# Designing a minibinder against an archaeal DUF1844 protein

Charged side chains are well solvated, so a binder that covers them must replace the hydrogen bonds they made with water while finding enough nonpolar surface to pack against. This was the problem posed by a helical site on an archaeal DUF1844 domain-containing protein, where arginines and carboxylates lay among small and hydrophobic residues.

Target sequence: MGRTAPTYRYLVDMVVAEWGPYRRALRTADREVFDRMVNHAREYASAGSNLADLDPTVPIMLSIMLAQEAELVRLRRALEDLRDERGQGSTG

Starting binder sequence: MKYKIIIEAKAVKRFKENGRDFVLYSGTATIIDENGRIYDTVTANDYILDSPVSIEEAKNHILNFVKKLLQ

In silico complex, binder last:
């Protein structure tokens, strides 16, 4: 049971838990969005851990911004595909 | 206030990094008040090394996070 190294995941959870009062003030639907947002920081824990000398908030926010940019790229691609289908007279 | 916290987690994908097997767990914590009503629902994923006990480890990580979130 090798759990000797504190993980970046633990730091993410500590920082996010400190944002609890902010999350509590959100409407329910926005809390769901908040939870999804911070899961991106957990998803990039391997990359984020390489910035261990920084304030943990920095790699957390970087990971969130990266995930959002990646999602925008996916959405733009899907929109272009939809526009191409409508422009070519496909069904729908 | 006295809450009941129910943690559910499921493996949503597995992958290999640096020769080691990892699993992503999708976790949901349901916080229930004394009247049996849902006070809040929290989702939190966990990326951890795949192992025979990894789902139990993921649930413990999520529980610890939720406890901190609730103060």
């Amino acid at each position: 049971m090798g759990r000797t190294a504190p993980t970046y995941r633990y730091l993410v959870d500590m920082v996010v838990a400190e944002w609890g009062p902010y999350r509590r003030a959100l409407r329910t639907a926005d809390r769901e969005v908040f939870d999804r947002m911070v899961n991106h920081a957990r998803e990039y824990a391997s990359a984020g851990s390489n910035l261990a000398d920084l304030d943990p908030t920095v790699p957390i926010m970087l990971s969130i911004m990266l995930a959002q940019e990646a999602e925008l790229v996916r959405l733009r691609r899907a929109l272009e595909d939809l526009r191409d289908e409508r422009g070519q007279g496909s069904t729908g | 206030m006295k809450y009941k916290i129910i943690i559910e987690a499921k493996a949503v994908k597995r992958f290999k990094e640096n020769g080691r097997d990892f699993v992503l767990y999708s976790g949901t914590a349901t916080i229930i008040d004394e009247n049996g009503r849902i006070y809040d629902t929290v989702t939190a994923n966990d990326y951890i090394l795949d192992s025979p006990v990894s789902i139990e480890e993921a649930k413990n990580h999520i529980l610890n996070f939720v406890k901190k979130l609730l103060q």

Nothing was measured in a laboratory: all structures and effects on binding were computed predictions.

The 71-residue binder began with two contact surfaces. On its third strand, the backbones of T41, T43 and N45 hydrogen-bonded to target R23, D35 and N39, respectively. Binder D40 formed salt bridges with target R23 and R31, binder D46 paired with target R9, and binder Y47 rested on target E43. On the binder's first helix, H61 met target R9, F65 covered target D13, V16 and A17, and L69 lay against target R23. Each candidate carried substitutions in the working design, meaning the best binder so far.

1. F65Y with L69Y greatly weakened predicted binding relative to the starting design. Both substitutions placed a phenolic hydroxyl where a nonpolar side chain had touched the target. The variant could not be placed reliably, so no contact explained the loss, and the starting design was retained.

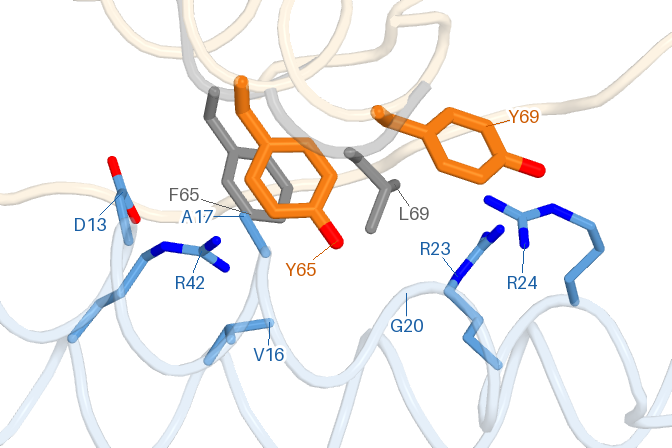
F65Y and L69Y overlaid on the earlier pose, with old side chains in gray, new ones in orange, and target residues including D13, V16, A17 and R23 in blue. The close-ups each come from a single predicted structure, whose polar contacts are dashed; the text counts only contacts that most of the models share.

2. When the binder took on Y39W and D46Y, the result was a predicted improvement in binding. Position 46 exchanged its salt bridge to target R9 for packing and a hydrogen bond with target D13. Binder W39 only grazed target R31, where Y39 had made no lasting contact. Tyrosine's ability to both cover a carboxylate and donate to it may have helped, although neither substitution was tested alone. Both were carried forward.

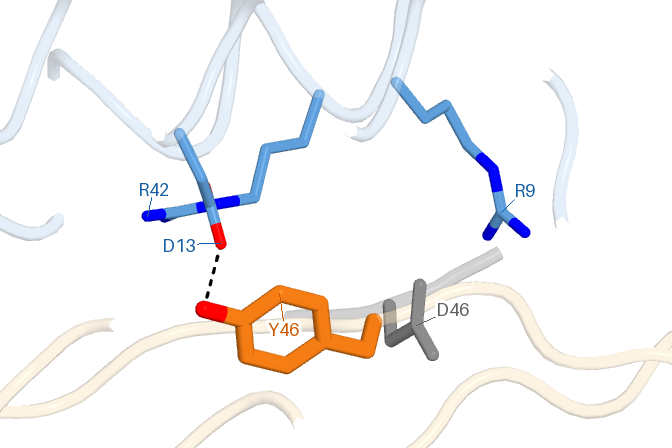
D46Y beside target R9, D13 and R42.

3. Next to the working design, the N45P and F65Y variant was predicted to bind worse. Binder N45 had packed against target N39 and bonded to it through the backbone, whereas proline, which lacks an amide hydrogen, leaned on target R42. Binder Y65 kept the contacts of F65, but Y46 lost its hold on target D13, which hydrogen-bonded to binder Y47 instead. A disturbed strand seemed a plausible cause, and the pair was dropped.

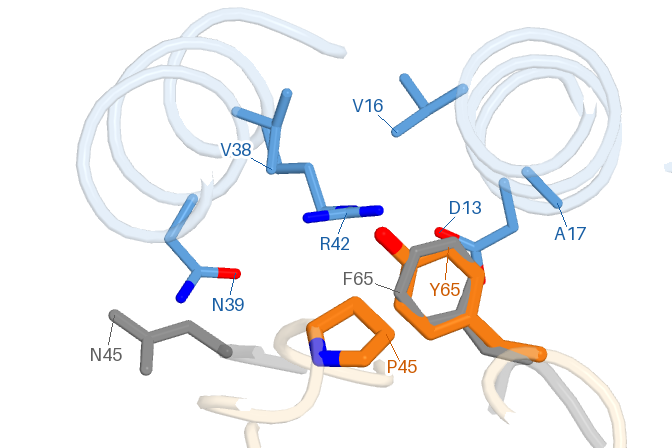
N45P and F65Y with target D13, V16, A17, N39 and R42.

4. K68W with L69Y left predicted binding about unchanged. Binder K68 had lain against target M14 and A17, while the broader indole covered target Y10, D13 and M14. Position 69 gained a hydrogen bond to target R23 but gave up packing on target A17 and a backbone bond to target R24. Gains and losses may have cancelled, and the working design stood.

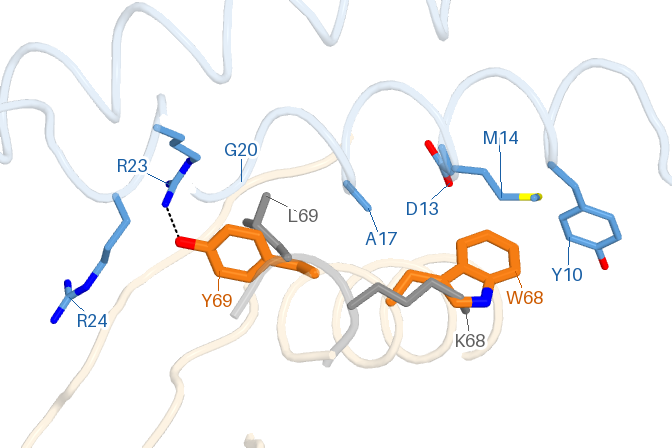
K68W and L69Y with target Y10, D13, M14, G20 and R23.

5. Introducing N45Y and I48Q brought a large predicted loss of binding. Binder N45 had engaged target N39, while I48 had no consistent partner. A bulky ring may have fitted poorly at position 45, but without a dependable model of the complex the cause remained open. Neither substitution was kept.

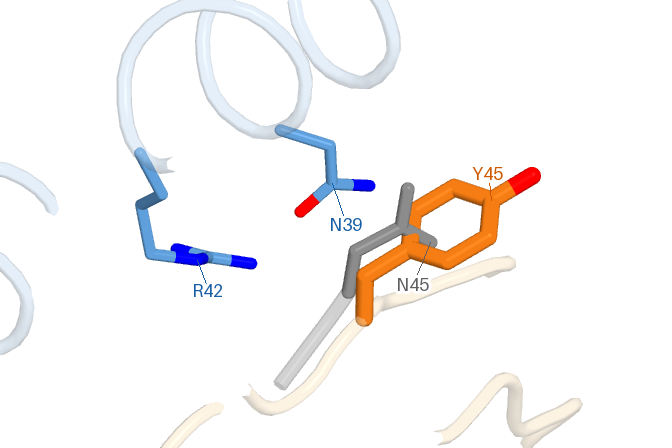
N45Y near target N39 and R42.

6. Compared with the working design, the F65Y and K68W variant was expected to bind better. Binder Y65 preserved the packing on target D13, V16 and A17. Binder W68 retained the lysine's contacts with target M14 and A17 and added Y10 and D13, although binder L69 slipped off target G20. Wider burial of the target helix was a reasonable explanation, but W68 had brought no net gain in candidate 4, so the credit belonged to the pair. Both entered the working design.

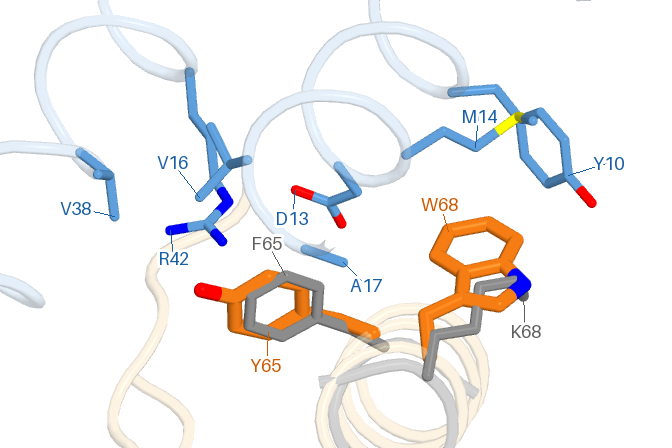
F65Y and K68W against target Y10, D13, M14, V16 and A17.

7. Y65H with L69I sharply weakened computed binding. Histidine offered a smaller, more polar ring to target V16 and A17. Beta-branched isoleucine, less suited to a helix, replaced a leucine that had touched target A17 and made a backbone bond to target R24. No reliable pose emerged to support either explanation, and the candidate was discarded.

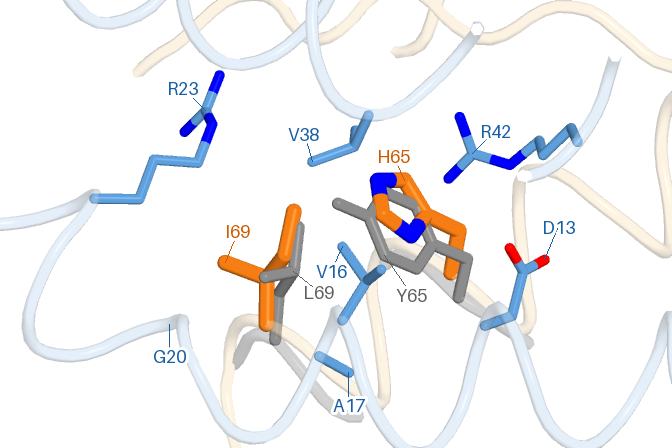
Y65H and L69I overlaid on the earlier pose near target D13, V16, A17, G20 and R23.

8. With W39Q and T41D, the binder suffered a large loss of predicted binding. Position 39 remained marginal, brushing target R31 but no longer R24, and binder D41 kept the backbone bond to target R23. The binder shifted as a whole, but these local contacts did not account for so great a loss. The working design was unchanged.

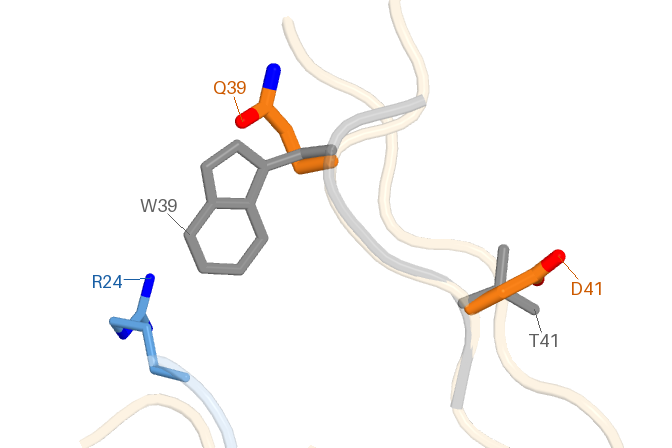
W39Q and T41D with target R24.

9. Beside the working design, the T43D and W68K variant was predicted to bind far worse. Binder T43 had bonded through its backbone to target D35, so aspartate risked repulsion between carboxylates. Lysine also removed the indole that had covered target Y10, D13, M14 and A17. The bound arrangement was too uncertain to separate these possibilities, and both substitutions were rejected.

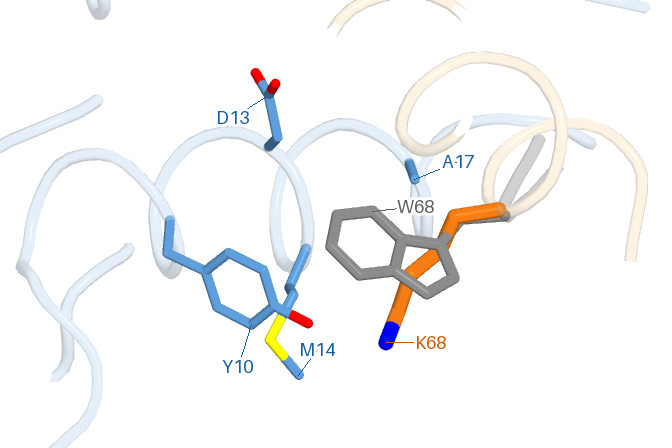
W68K overlaid on the earlier pose beside target Y10, D13, M14 and A17.

10. S26A, Y47W and L69Y together improved predicted binding. Binder Y69 left target A17 to pack along G20, R23 and R24, keeping the backbone bond to R24 and adding a hydrogen bond to R23. A flat ring can approach glycine closely and lie along arginine side chains, which may have suited this patch. Position 47 traded packing on target E43 for a backbone bond to target R9, and position 26 stayed out of contact. Elsewhere, binder T43 gained a hydrogen bond to target D35, and binder W68 lost touch with target A17. All three substitutions were kept. The working design now held both tyrosines from candidate 1, suggesting that their effect depended on the surrounding sequence.

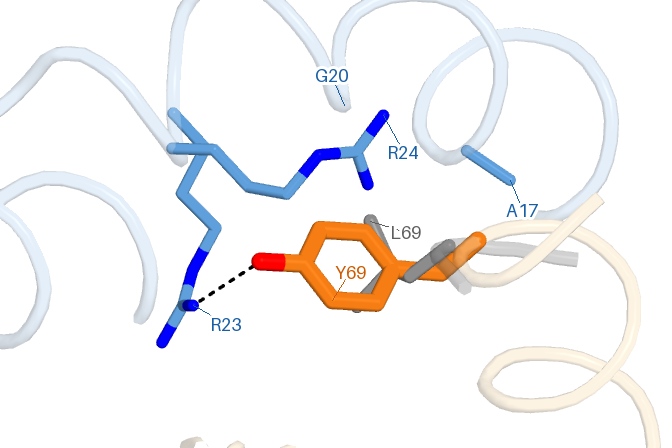
L69Y with target A17, G20, R23 and R24.

11. Giving the binder T43N, N45S and W47D resulted in a large predicted loss of binding. Binder N43 kept the hydrogen bonding to target D35 and added packing, S45 kept the backbone bond to target N39, and D47 replaced a backbone bond to target R9 with a salt bridge. However, position 45 no longer packed on target N39, nor binder H61 on target Y10. Polar pairing apparently could not make up for lost packing, and the candidate was set aside.

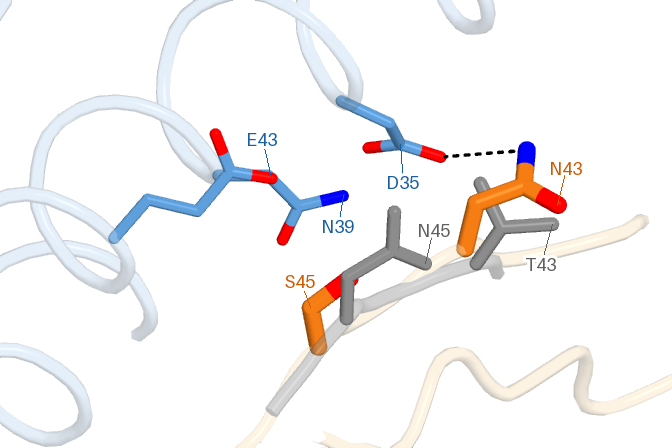
T43N and N45S with target D35, N39 and E43.

12. Relative to the working design, the L24K and N64M variant was modelled as binding better. Binder N64 had scarcely reached target Y10, whereas methionine, flexible and nonpolar, packed against it. Binder W47 also gained packing on target R42. Position 24 made no stable target contact before or after, so M64 was the likelier contributor, though an indirect effect of K24 could not be excluded. Both were carried forward.

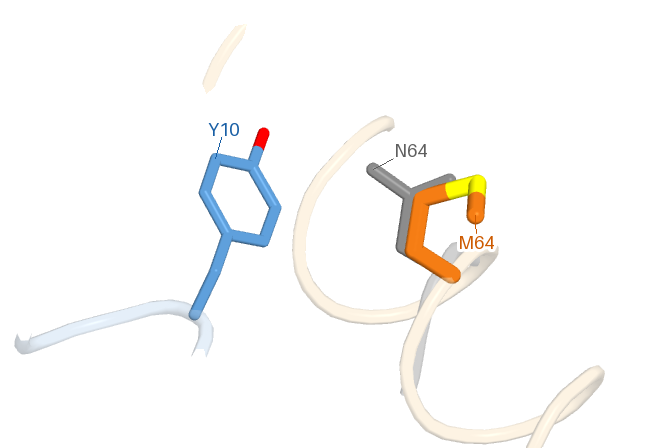
N64M beside target Y10.

13. W47S with W68K greatly weakened predicted binding. Binder W47 had covered target R42 and E43, and W68 had covered target Y10, D13 and M14. Without the indoles the binder moved: S47 made a backbone bond to target S49, K68 met target L54, and H61 left target Y10. The large rings had probably helped to fix its orientation, and they were retained.

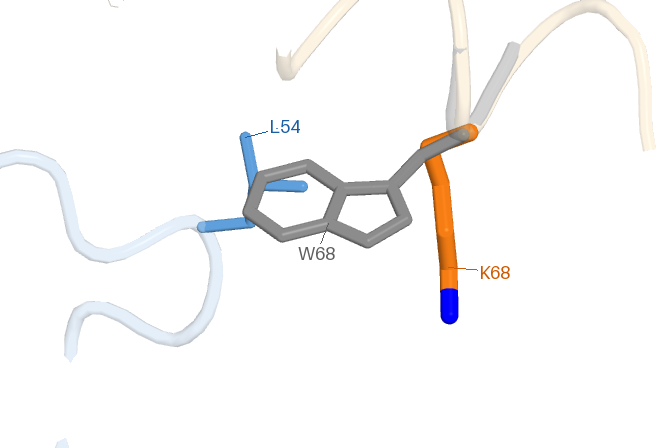
W68K near target L54, with the earlier binder overlaid on the new pose.

14. When N45E and H61N were introduced, the prediction was a large loss of binding. Glutamate put a charge where binder N45 had met target N39, and asparagine removed the imidazole that had rested on target Y10. The variant had no trustworthy pose from which to assign blame, and it was dropped.

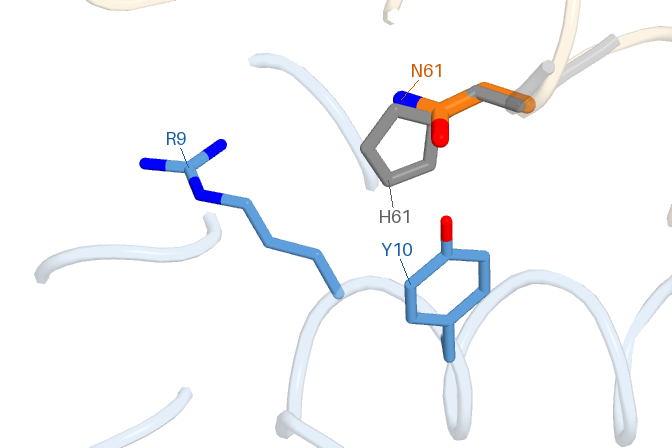
H61N overlaid on the earlier pose near target R9 and Y10.

15. Next to the working design, the V42A, Y65L and Y69I variant was expected to bind far worse. Binder V42 had only skimmed target R23 and D35, but the tyrosines had covered the target helix from D13 to R24. Aliphatic replacements offered neither flat rings nor hydroxyls, a possible cause that could not be checked because no well-defined complex was obtained. None was kept.

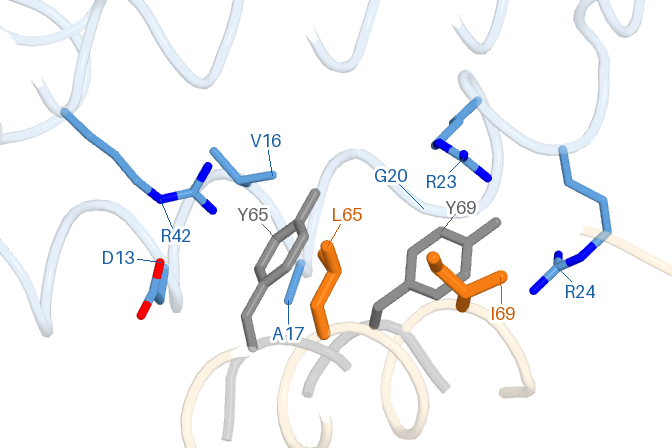
Y65L and Y69I with target D13, V16, A17, G20, R23 and R24.

16. D40Q, Y46E and W47R severely weakened computed binding. Glutamine removed the charge that had paired with target R23 and R31. Glutamate replaced a hydrogen-bond donor beside target D13, and arginine replaced a ring beside target R42, each potentially bringing like charges together. With no credible pose this remained an inference, and the working design stood.

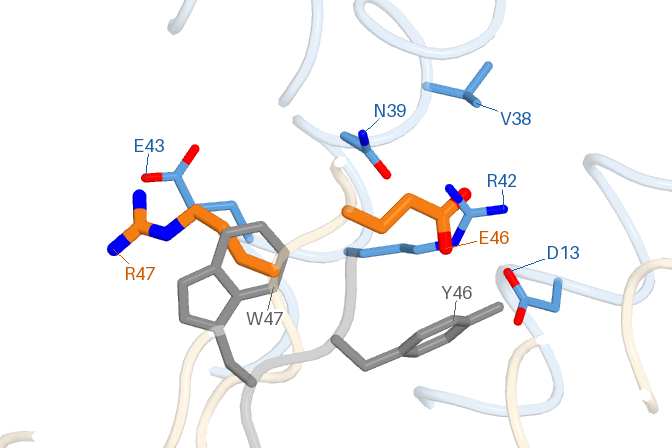
Y46E and W47R overlaid on the earlier pose near target D13, N39, R42 and E43.

The best design overall was candidate 12, which carried L24K, S26A, Y39W, D46Y, Y47W, N64M, F65Y, K68W and L69Y. It was predicted to bind far better than the starting design, and its interface was modelled with confidence.

Final binder sequence: MKYKIIIEAKAVKRFKENGRDFVKYAGTATIIDENGRIWDTVTANYWILDSPVSIEEAKNHILMYVKWYLQ

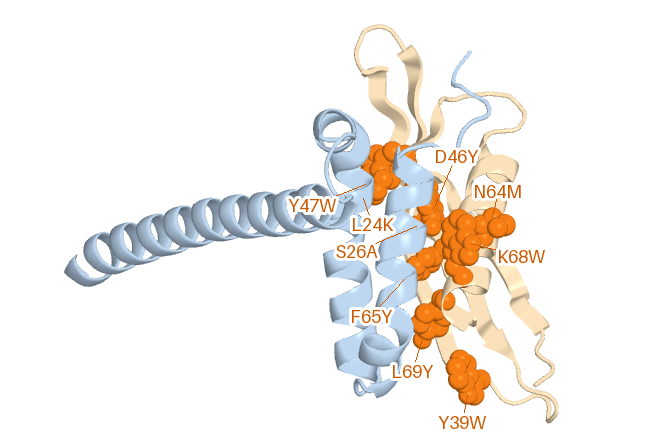
The final complex, with the target in pale blue, the binder in pale orange, and side chains that differ from the start as orange spheres.

For this target, the predictions favored a hydrogen-bonded strand beside a largely aromatic helix face. On the binder's strand, they favored an acid at position 40 for target R23 and R31, with neutral polar T43 and N45 against target D35 and N39. Binder Y46 supplied a ring and a donor for target D13, and W47 a broad surface for target R42 and E43. Binder W39 rested on target R24, and T41 bonded through its backbone to target R23.

On the binder's helix, the predictions favored H61 and nonpolar M64 around target Y10, aromatic Y65 over target D13, V16 and A17, and W68 across target Y10, D13 and M14. Binder Y69 provided packing and hydrogen bonding along target G20, R23 and R24.

Because substitutions came in groups, the warnings applied to combinations. The predictions disfavored those that replaced the interface rings with smaller or charged side chains, changed binder N45, or placed acids at binder positions 41 or 43. Despite its many charges, the site appeared better served by broad rings and neutral hydrogen bonds than by additional charge at the interface.